# Fitting a helical minibinder to a bacterial antitoxin

How do you grip a surface where greasy side chains sit among polar and charged ones? Covering hydrocarbon generally favors binding, but a polar group stripped of its water needs a new partner. That is the problem posed by this site on a TIGR02293 family antitoxin, part of a toxin-antitoxin system from Bacteroidota.

Target sequence: MIFWTNYVILEDNLPISVMAKKSSKVSEPAIASYGKAVFSIDSILNMDSGFFDEPLTRVDTFRDGLRKESFESLKAIAGLDYNTLAGALGISAKTIQRKEVFDTIQSEKMFELAELYAMGISYFGLEGFRRWMERPLFSIGNRKPLDLIDVSEGLDILKSEIMRLQHGIAV

Starting 65-residue minibinder: SEEERRKDKEHDRFERELVKDLEKGAEETRKKKEAGDGDAEKAAKEAFSRATLKFARQVMALAAQ

Computed backbone of the complex, before any changes:
């Protein structure tokens, strides 16, 4: 058995195409951004197009509170049950049944969730992102993304994960 | 209760309809973009706003029963 030949073969086993692919194929197209035009934060929260474009409008909206219609639309698009989404807001599913207006903190959380879903759907598509949210990920210690949505730090982790995928950075 | 189960089934139906409407709109948008239709994105936003508004009305009407 000739070890010298094996070393030569191993050096030749680093194909130029892998390096060219790495340098010339910067990003596999994410599942295209076709859903981006459709699944904006505005649409996810059942608001008119452009509603959240102005930062001061967002401040006023959170102080006034988001409405039940925004919660129901977010829930339906995300594919969540009442317990999961209400739990992320720190309220029971029974309380949600009669709730019409959300407080400032709850409204900000709903906006953060809508941001996450807009980003995720843009990259994975609607069904793809729903699946991604349910699957344990090695990069977050084999936790499901859905287990991180109840705190803002968890949402920040998930947004960062999606941004890494969008830019081709390894997890 | 039977009434709560009935409302839950109807709500689930409305959610499935919303998702179906949104997926259809996204596919139509993709086809229009591939065909070079300059209004595809605007039309998609309007269609999705109509679908989510319809859903919100269905859910609120169900809650009022």
């Amino acid at each position: 058995m000739i070890f010298w030949t094996n070393y030569v073969i191993l050096e030749d086993n680093l194909p130029i195409s892998v390096m060219a692919k790495k340098s010339s194929k910067v990003s596999e197209p994410a599942i295209a951004s076709y859903g981006k035009a459709v699944f904006s934060i505005d649409s996810i929260l059942n608001m008119d197009s452009g509603f959240f474009d102005e930062p001061l409008t967002r401040v006023d909206t959170f102080r006034d509170g988001l409405r039940k219609e925004s919660f129901e639309s977010l829930k339906a698009i995300a594919g969540l049950d009442y317990n999961t989404l209400a739990g992320a807001l720190g309220i029971s599913a029974k309380t949600i049944q009669r709730k019409e207006v959300f407080d400032t903190i709850q409204s900000e959380k709903m906006f953060e969730l809508a941001e996450l879903y807009a980003m995720g759907i843009s990259y994975f598509g609607l069904e793809g992102f729903r699946r991604w949210m349910e699957r344990p990920l090695f990069s977050i210690g084999n936790r499901k993304p859905l287990d991180l949505i109840d705190v803002s730090e968890g949402l920040d982790i998930l947004k960062s994960e999606i941004m890494r995928l969008q830019h081709g950075i390894a997890v | 209760s039977e009434e709560e189960r009935r409302k839950d089934k109807e709500h689930d139906r409305f959610e499935r309809e919303l998702v179906k409407d949104l997926e259809k709109g996204a596919e139509e948008t993709r086809k229009k973009k591939e065909a070079g239709d300059g209004d595809a994105e605007k039309a998609a936003k309007e269609a999705f706003s109509r679908a989510t508004l319809k859903f919100a009305r269905q859910v609120m009407a169900l809650a009022a029963q």

All structures and binding effects here are computed, and none has been tested experimentally. Each mutant is made from the best design so far, the current lead, and compared with it. Edited residues always belong to the binder. The starting design has no reliably modeled position on the target.

## 1. T29F

T29, in helix 1, has no assignable contacts in the starting design. With T29F, the binder is predicted to underperform the current lead. The mutant cannot be placed reliably either, so contacts offer no explanation, and T29 stays.

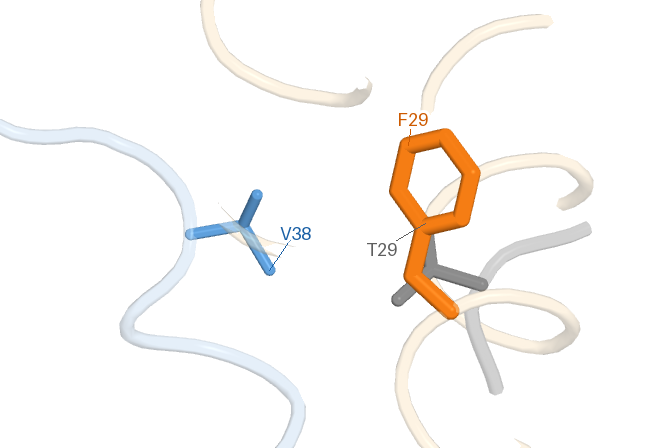
T29F near target V38, with the old side chain in gray, the new one in orange and target residues in blue. In every panel, a dashed line is a polar contact in that particular model; only those that persist from model to model count as bonds in the text.

## 2. L53S

L53, in helix 2, likewise has no defined partner. Predicted binding for L53S is stronger, and it becomes the current lead. The binder now has a credible pose, with S53 grazing target N46. A small hydroxyl side chain may suit that polar neighbor better than leucine does.

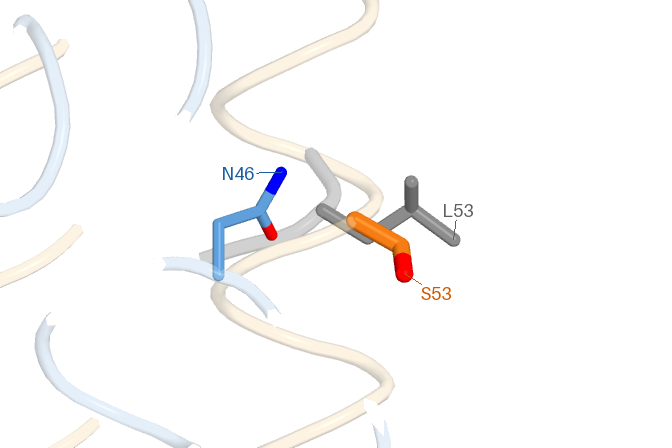
L53S beside target N46.

## 3. F48Y

F48Y adds a hydroxyl to a helix 2 ring that rests against target V38. There is reason to expect much weaker binding. No dependable pose remains, perhaps because the lengthened ring does not fit or its hydroxyl finds no partner.

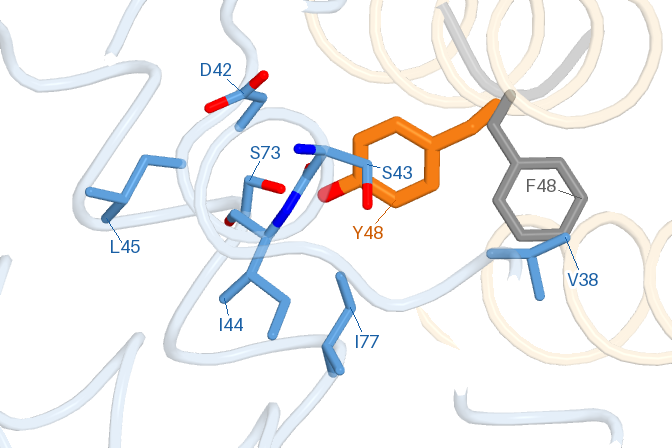
F48Y overlaid on the earlier pose, with target residues including V38, S43 and I77.

## 4. T52S

T52S removes a methyl group from a helix 2 residue that lies against target N46 and hydrogen-bonds to it. The mutant is predicted to far outperform the current lead and replaces it, carrying L53S/T52S.

The binder shifts, and S52 keeps contact with N46 without that hydrogen bond. Losing the methyl may let the helix settle into a better overall fit.

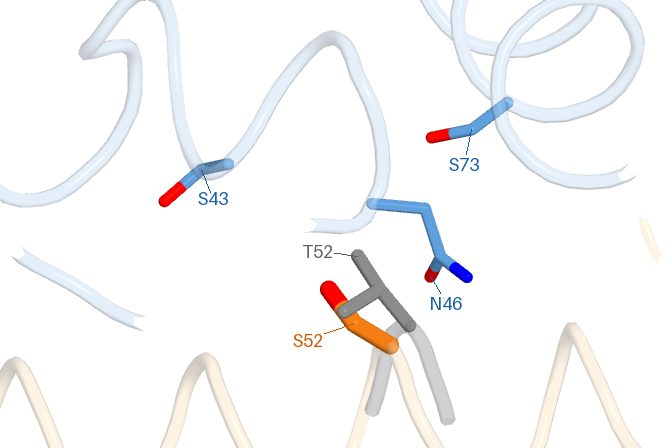
T52S with target S43, N46 and S73.

## 5. H11F

H11, in helix 1, hydrogen-bonds to target E72 and Y82. Computed binding strength for H11F is far below that of the current lead, and the pose becomes uncertain. Phenylalanine keeps a flat ring but lacks histidine's nitrogens, so the lost hydrogen bonds are the likely cost.

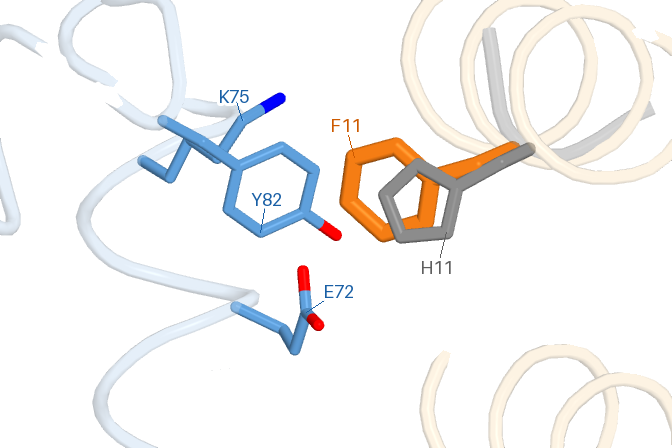
H11F overlaid on the earlier pose, with target E72, K75 and Y82.

## 6. F48V

F48V trades the ring against target V38 for a short, branched hydrocarbon. This is expected to weaken binding greatly. The model no longer places the binder with confidence, suggesting that hydrophobic character alone is not enough here.

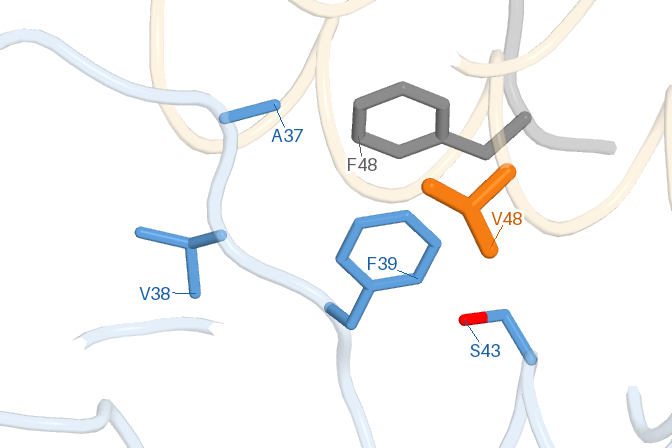
F48V with target A37, V38, F39 and S43.

## 7. F48K

F48K puts a flexible, positive side chain where phenylalanine meets target V38. The binder is predicted to fall far short of the current lead. It has no convincing pose, possibly because a charge is costly to bury beside valine.

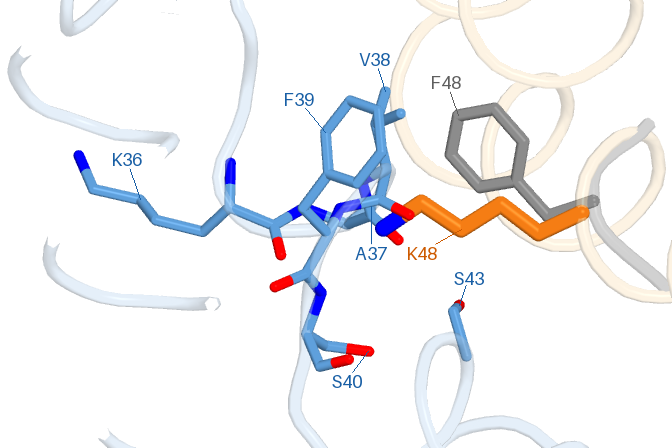
F48K overlaid on the earlier pose, with target residues including K36, V38 and S43.

## 8. F55T

F55, in helix 2, lies across target E72, S73 and A76. Modeled binding for F55T is much weaker than for the current lead, with no settled placement. Threonine is probably too small to cover the stretch of target helix that the ring spans.

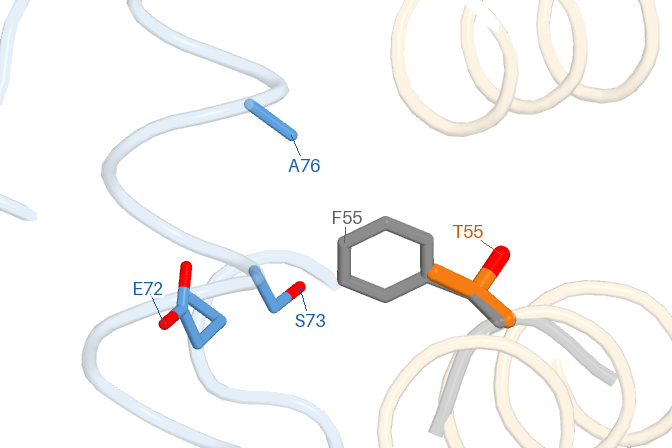
F55T overlaid on the earlier pose, with target E72, S73 and A76.

## 9. E41Y

E41, in helix 2, makes no consistent contact with the target. There is reason to expect that E41Y makes binding much weaker. Confidence in the pose disappears, and no lost contact explains why.

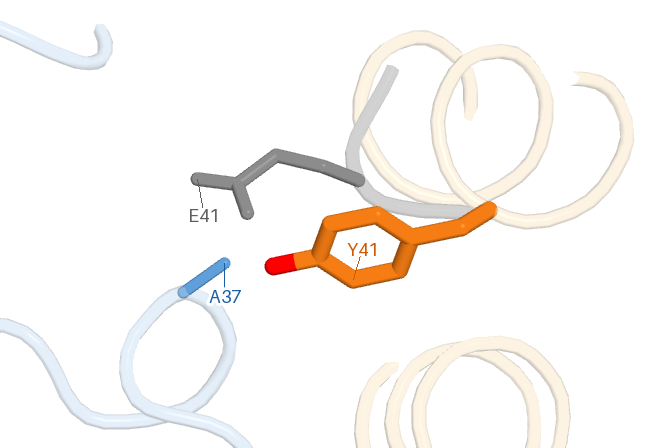
E41Y overlaid on the earlier pose, near target A37.

## 10. F48T

F48T replaces the ring on target V38 with a small, branched side chain bearing a hydroxyl. The binder is predicted to outperform the current lead by a wide margin, so F48T/T52S/L53S takes over.

T48 only brushes target A37, V38 and S43, while binder L22 gains contact with V38. Removing the ring may let helix 1 cover that spot. Size cannot be the whole story, since valine has nearly the same shape and fares poorly. Threonine's hydroxyl may be more comfortable near target S43, although no hydrogen bond is seen.

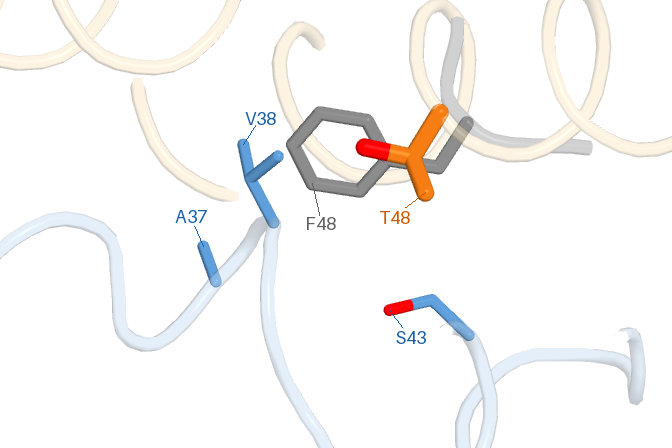
F48T with target A37, V38 and S43.

## 11. V59R

V59, in helix 2, sits against target E72. Predicted binding strength for V59R is lower than for the current lead.

R59 keeps that contact and forms salt bridges with target E69 and E72. However, binder F55 loses its packing against target A76, as does binder M60 against target E69. The new charge pairs apparently fail to repay the disturbance to their neighbors.

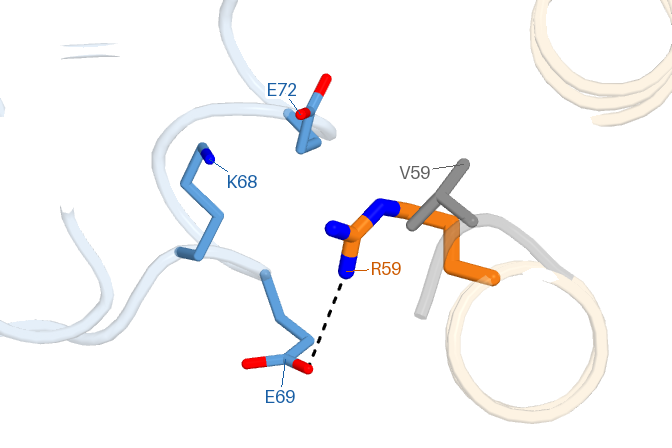
V59R with target K68, E69 and E72.

## 12. V19W

V19, in helix 1, lightly contacts target A76, I77, L126 and R130. V19W is expected to weaken binding sharply. The mutant lacks a reliable pose, suggesting that the space around valine cannot take tryptophan's double ring.

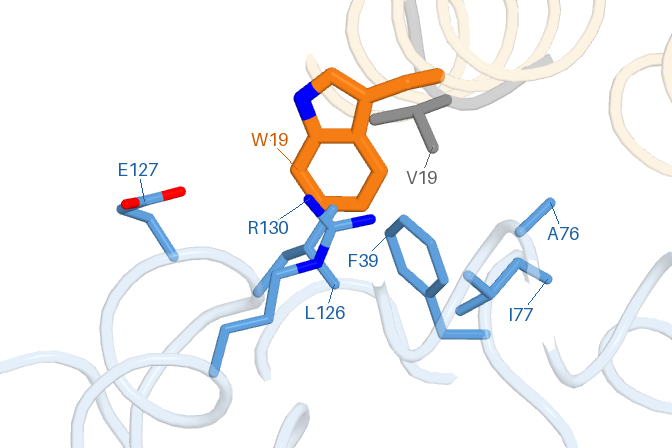
V19W overlaid on the earlier pose, with target residues including A76, I77, L126 and R130.

## 13. K45N

K45, in helix 2, leans on target S49. With K45N, the binder is predicted to perform far below the current lead. Yet N45 hydrogen-bonds to S49, and binder V19 and T48 gain packing against target L126 and S43, respectively. These added contacts do not explain the decline.

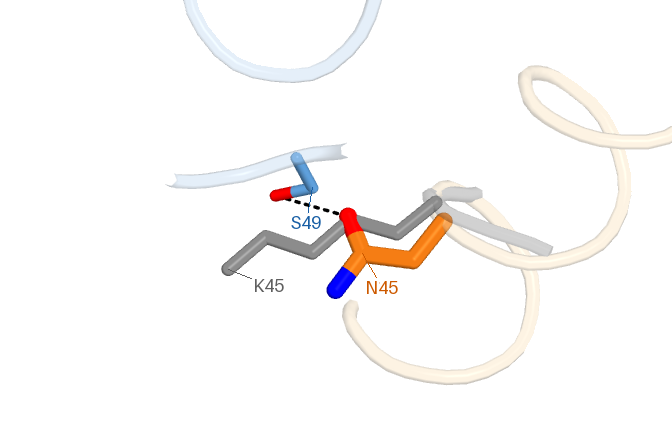
K45N beside target S49.

## 14. K45A

K45A cuts the lysine touching target S49 back to a methyl group. Computed binding is about level with the current lead, which keeps its place.

A45 just skims S49, so lysine's length and charge seem dispensable. Lysine and alanine both favor helices more than asparagine does, which could account for the pattern here.

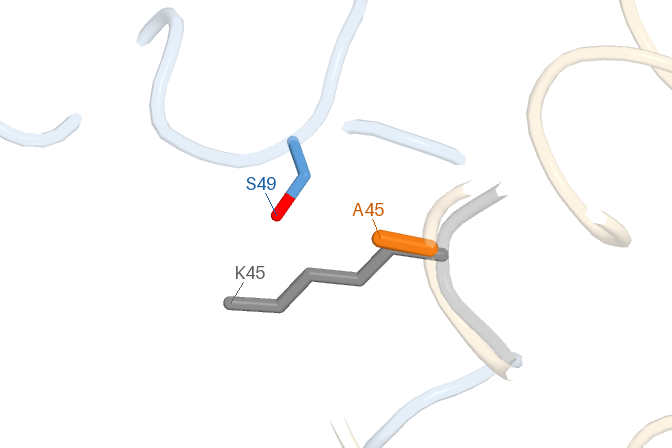
K45A beside target S49.

## 15. E23Y

E23, in helix 1, rests on target L126. There is reason to expect that E23Y greatly weakens binding. The binder's placement becomes doubtful. A rigid ring may fit poorly where glutamate can lay its slim chain against leucine and leave its charge in water.

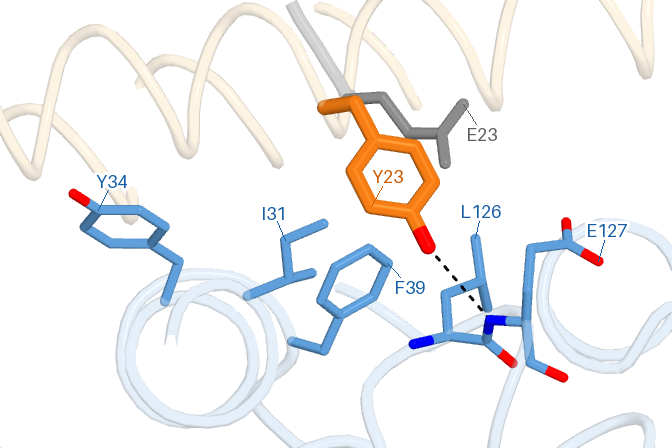
E23Y with target residues including Y34, F39 and L126.

## 16. V19M

V19M brings a longer, flexible side chain to valine's loose contacts with target A76, I77, L126 and R130. The binder is predicted to trail the current lead by a long way, and no trustworthy pose emerges. Together with V19W, this suggests little room for growth.

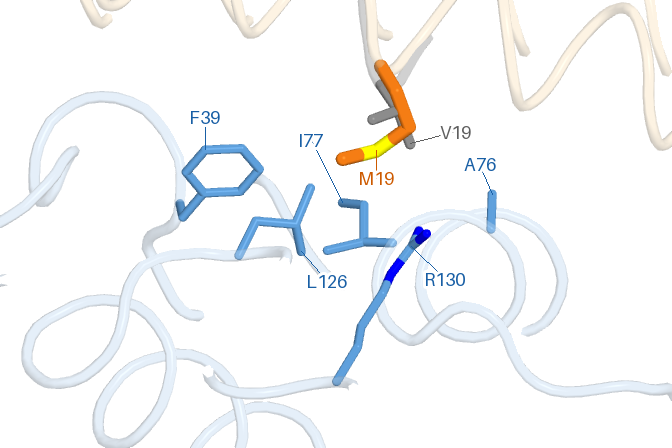
V19M overlaid on the earlier pose, with target F39, A76, I77, L126 and R130.

## 17. L18Q

L18, in helix 1, grazes target S73, A76 and I77. Modeled binding for L18Q is far weaker than for the current lead, and the pose is unresolved. A polar amide probably suits this largely nonpolar spot poorly, and it might also disturb packing between the binder's helices.

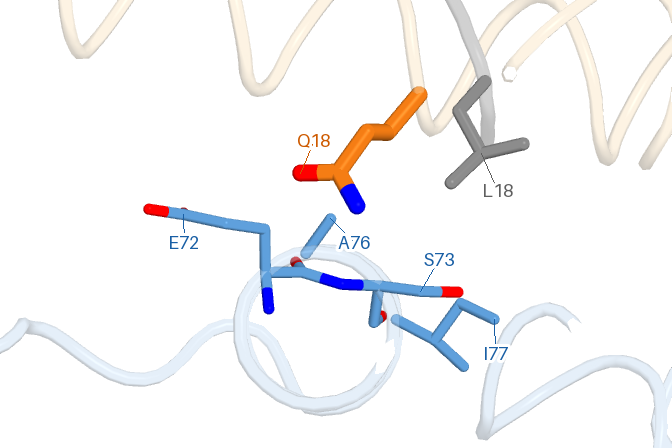
L18Q overlaid on the earlier pose, with target E72, S73, A76 and I77.

## What this target wants

The best design is F48T/T52S/L53S, with a confidently modeled interface and far stronger predicted binding than the start.

Final sequence: SEEERRKDKEHDRFERELVKDLEKGAEETRKKKEAGDGDAEKAAKEATSRASSKFARQVMALAAQ

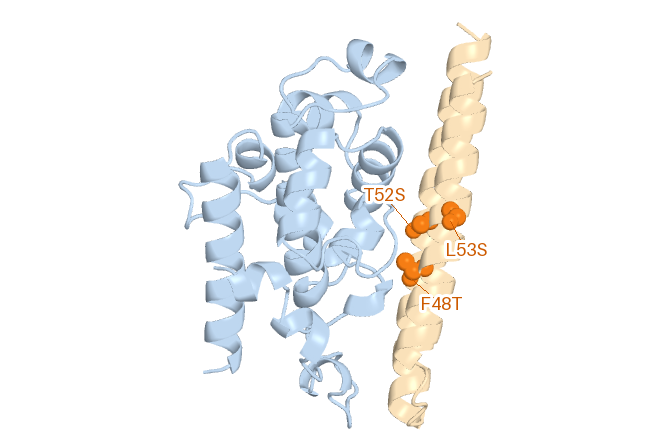
The whole final complex, with the target in pale blue, the binder in pale orange and side chains that differ from the start as orange spheres.

On binder helix 1, the predictions favor a hydrogen-bonding side chain at 11, leucine over glutamine at 18, compact valine at 19 and glutamate over tyrosine at 23. Binder L22 covers target V38, F39 and I77, with binder A26 joining it on V38. Binder E15 forms a salt bridge with target K75, though it also lies near the like-charged E72. The roles of E15, L22 and A26 rest on modeled contacts alone, as none is varied here.

On helix 2, they favor small polar residues at 48, 52 and 53, near target S43 and N46. In the final model, binder S52 makes a backbone hydrogen bond with N46. Farther along, the broad ring of F55 and the nonpolar V59 and M60 cover the target helix from E69 to A76. Binder position 45 accepts lysine or alanine.

The predictions argue against bulk at 19, asparagine at 45, tyrosine at 41 and salt bridges gained at the expense of packing. They also discourage treating similar side chains as interchangeable: at 48, threonine ranks far above phenylalanine, while valine, tyrosine and lysine rank far below it.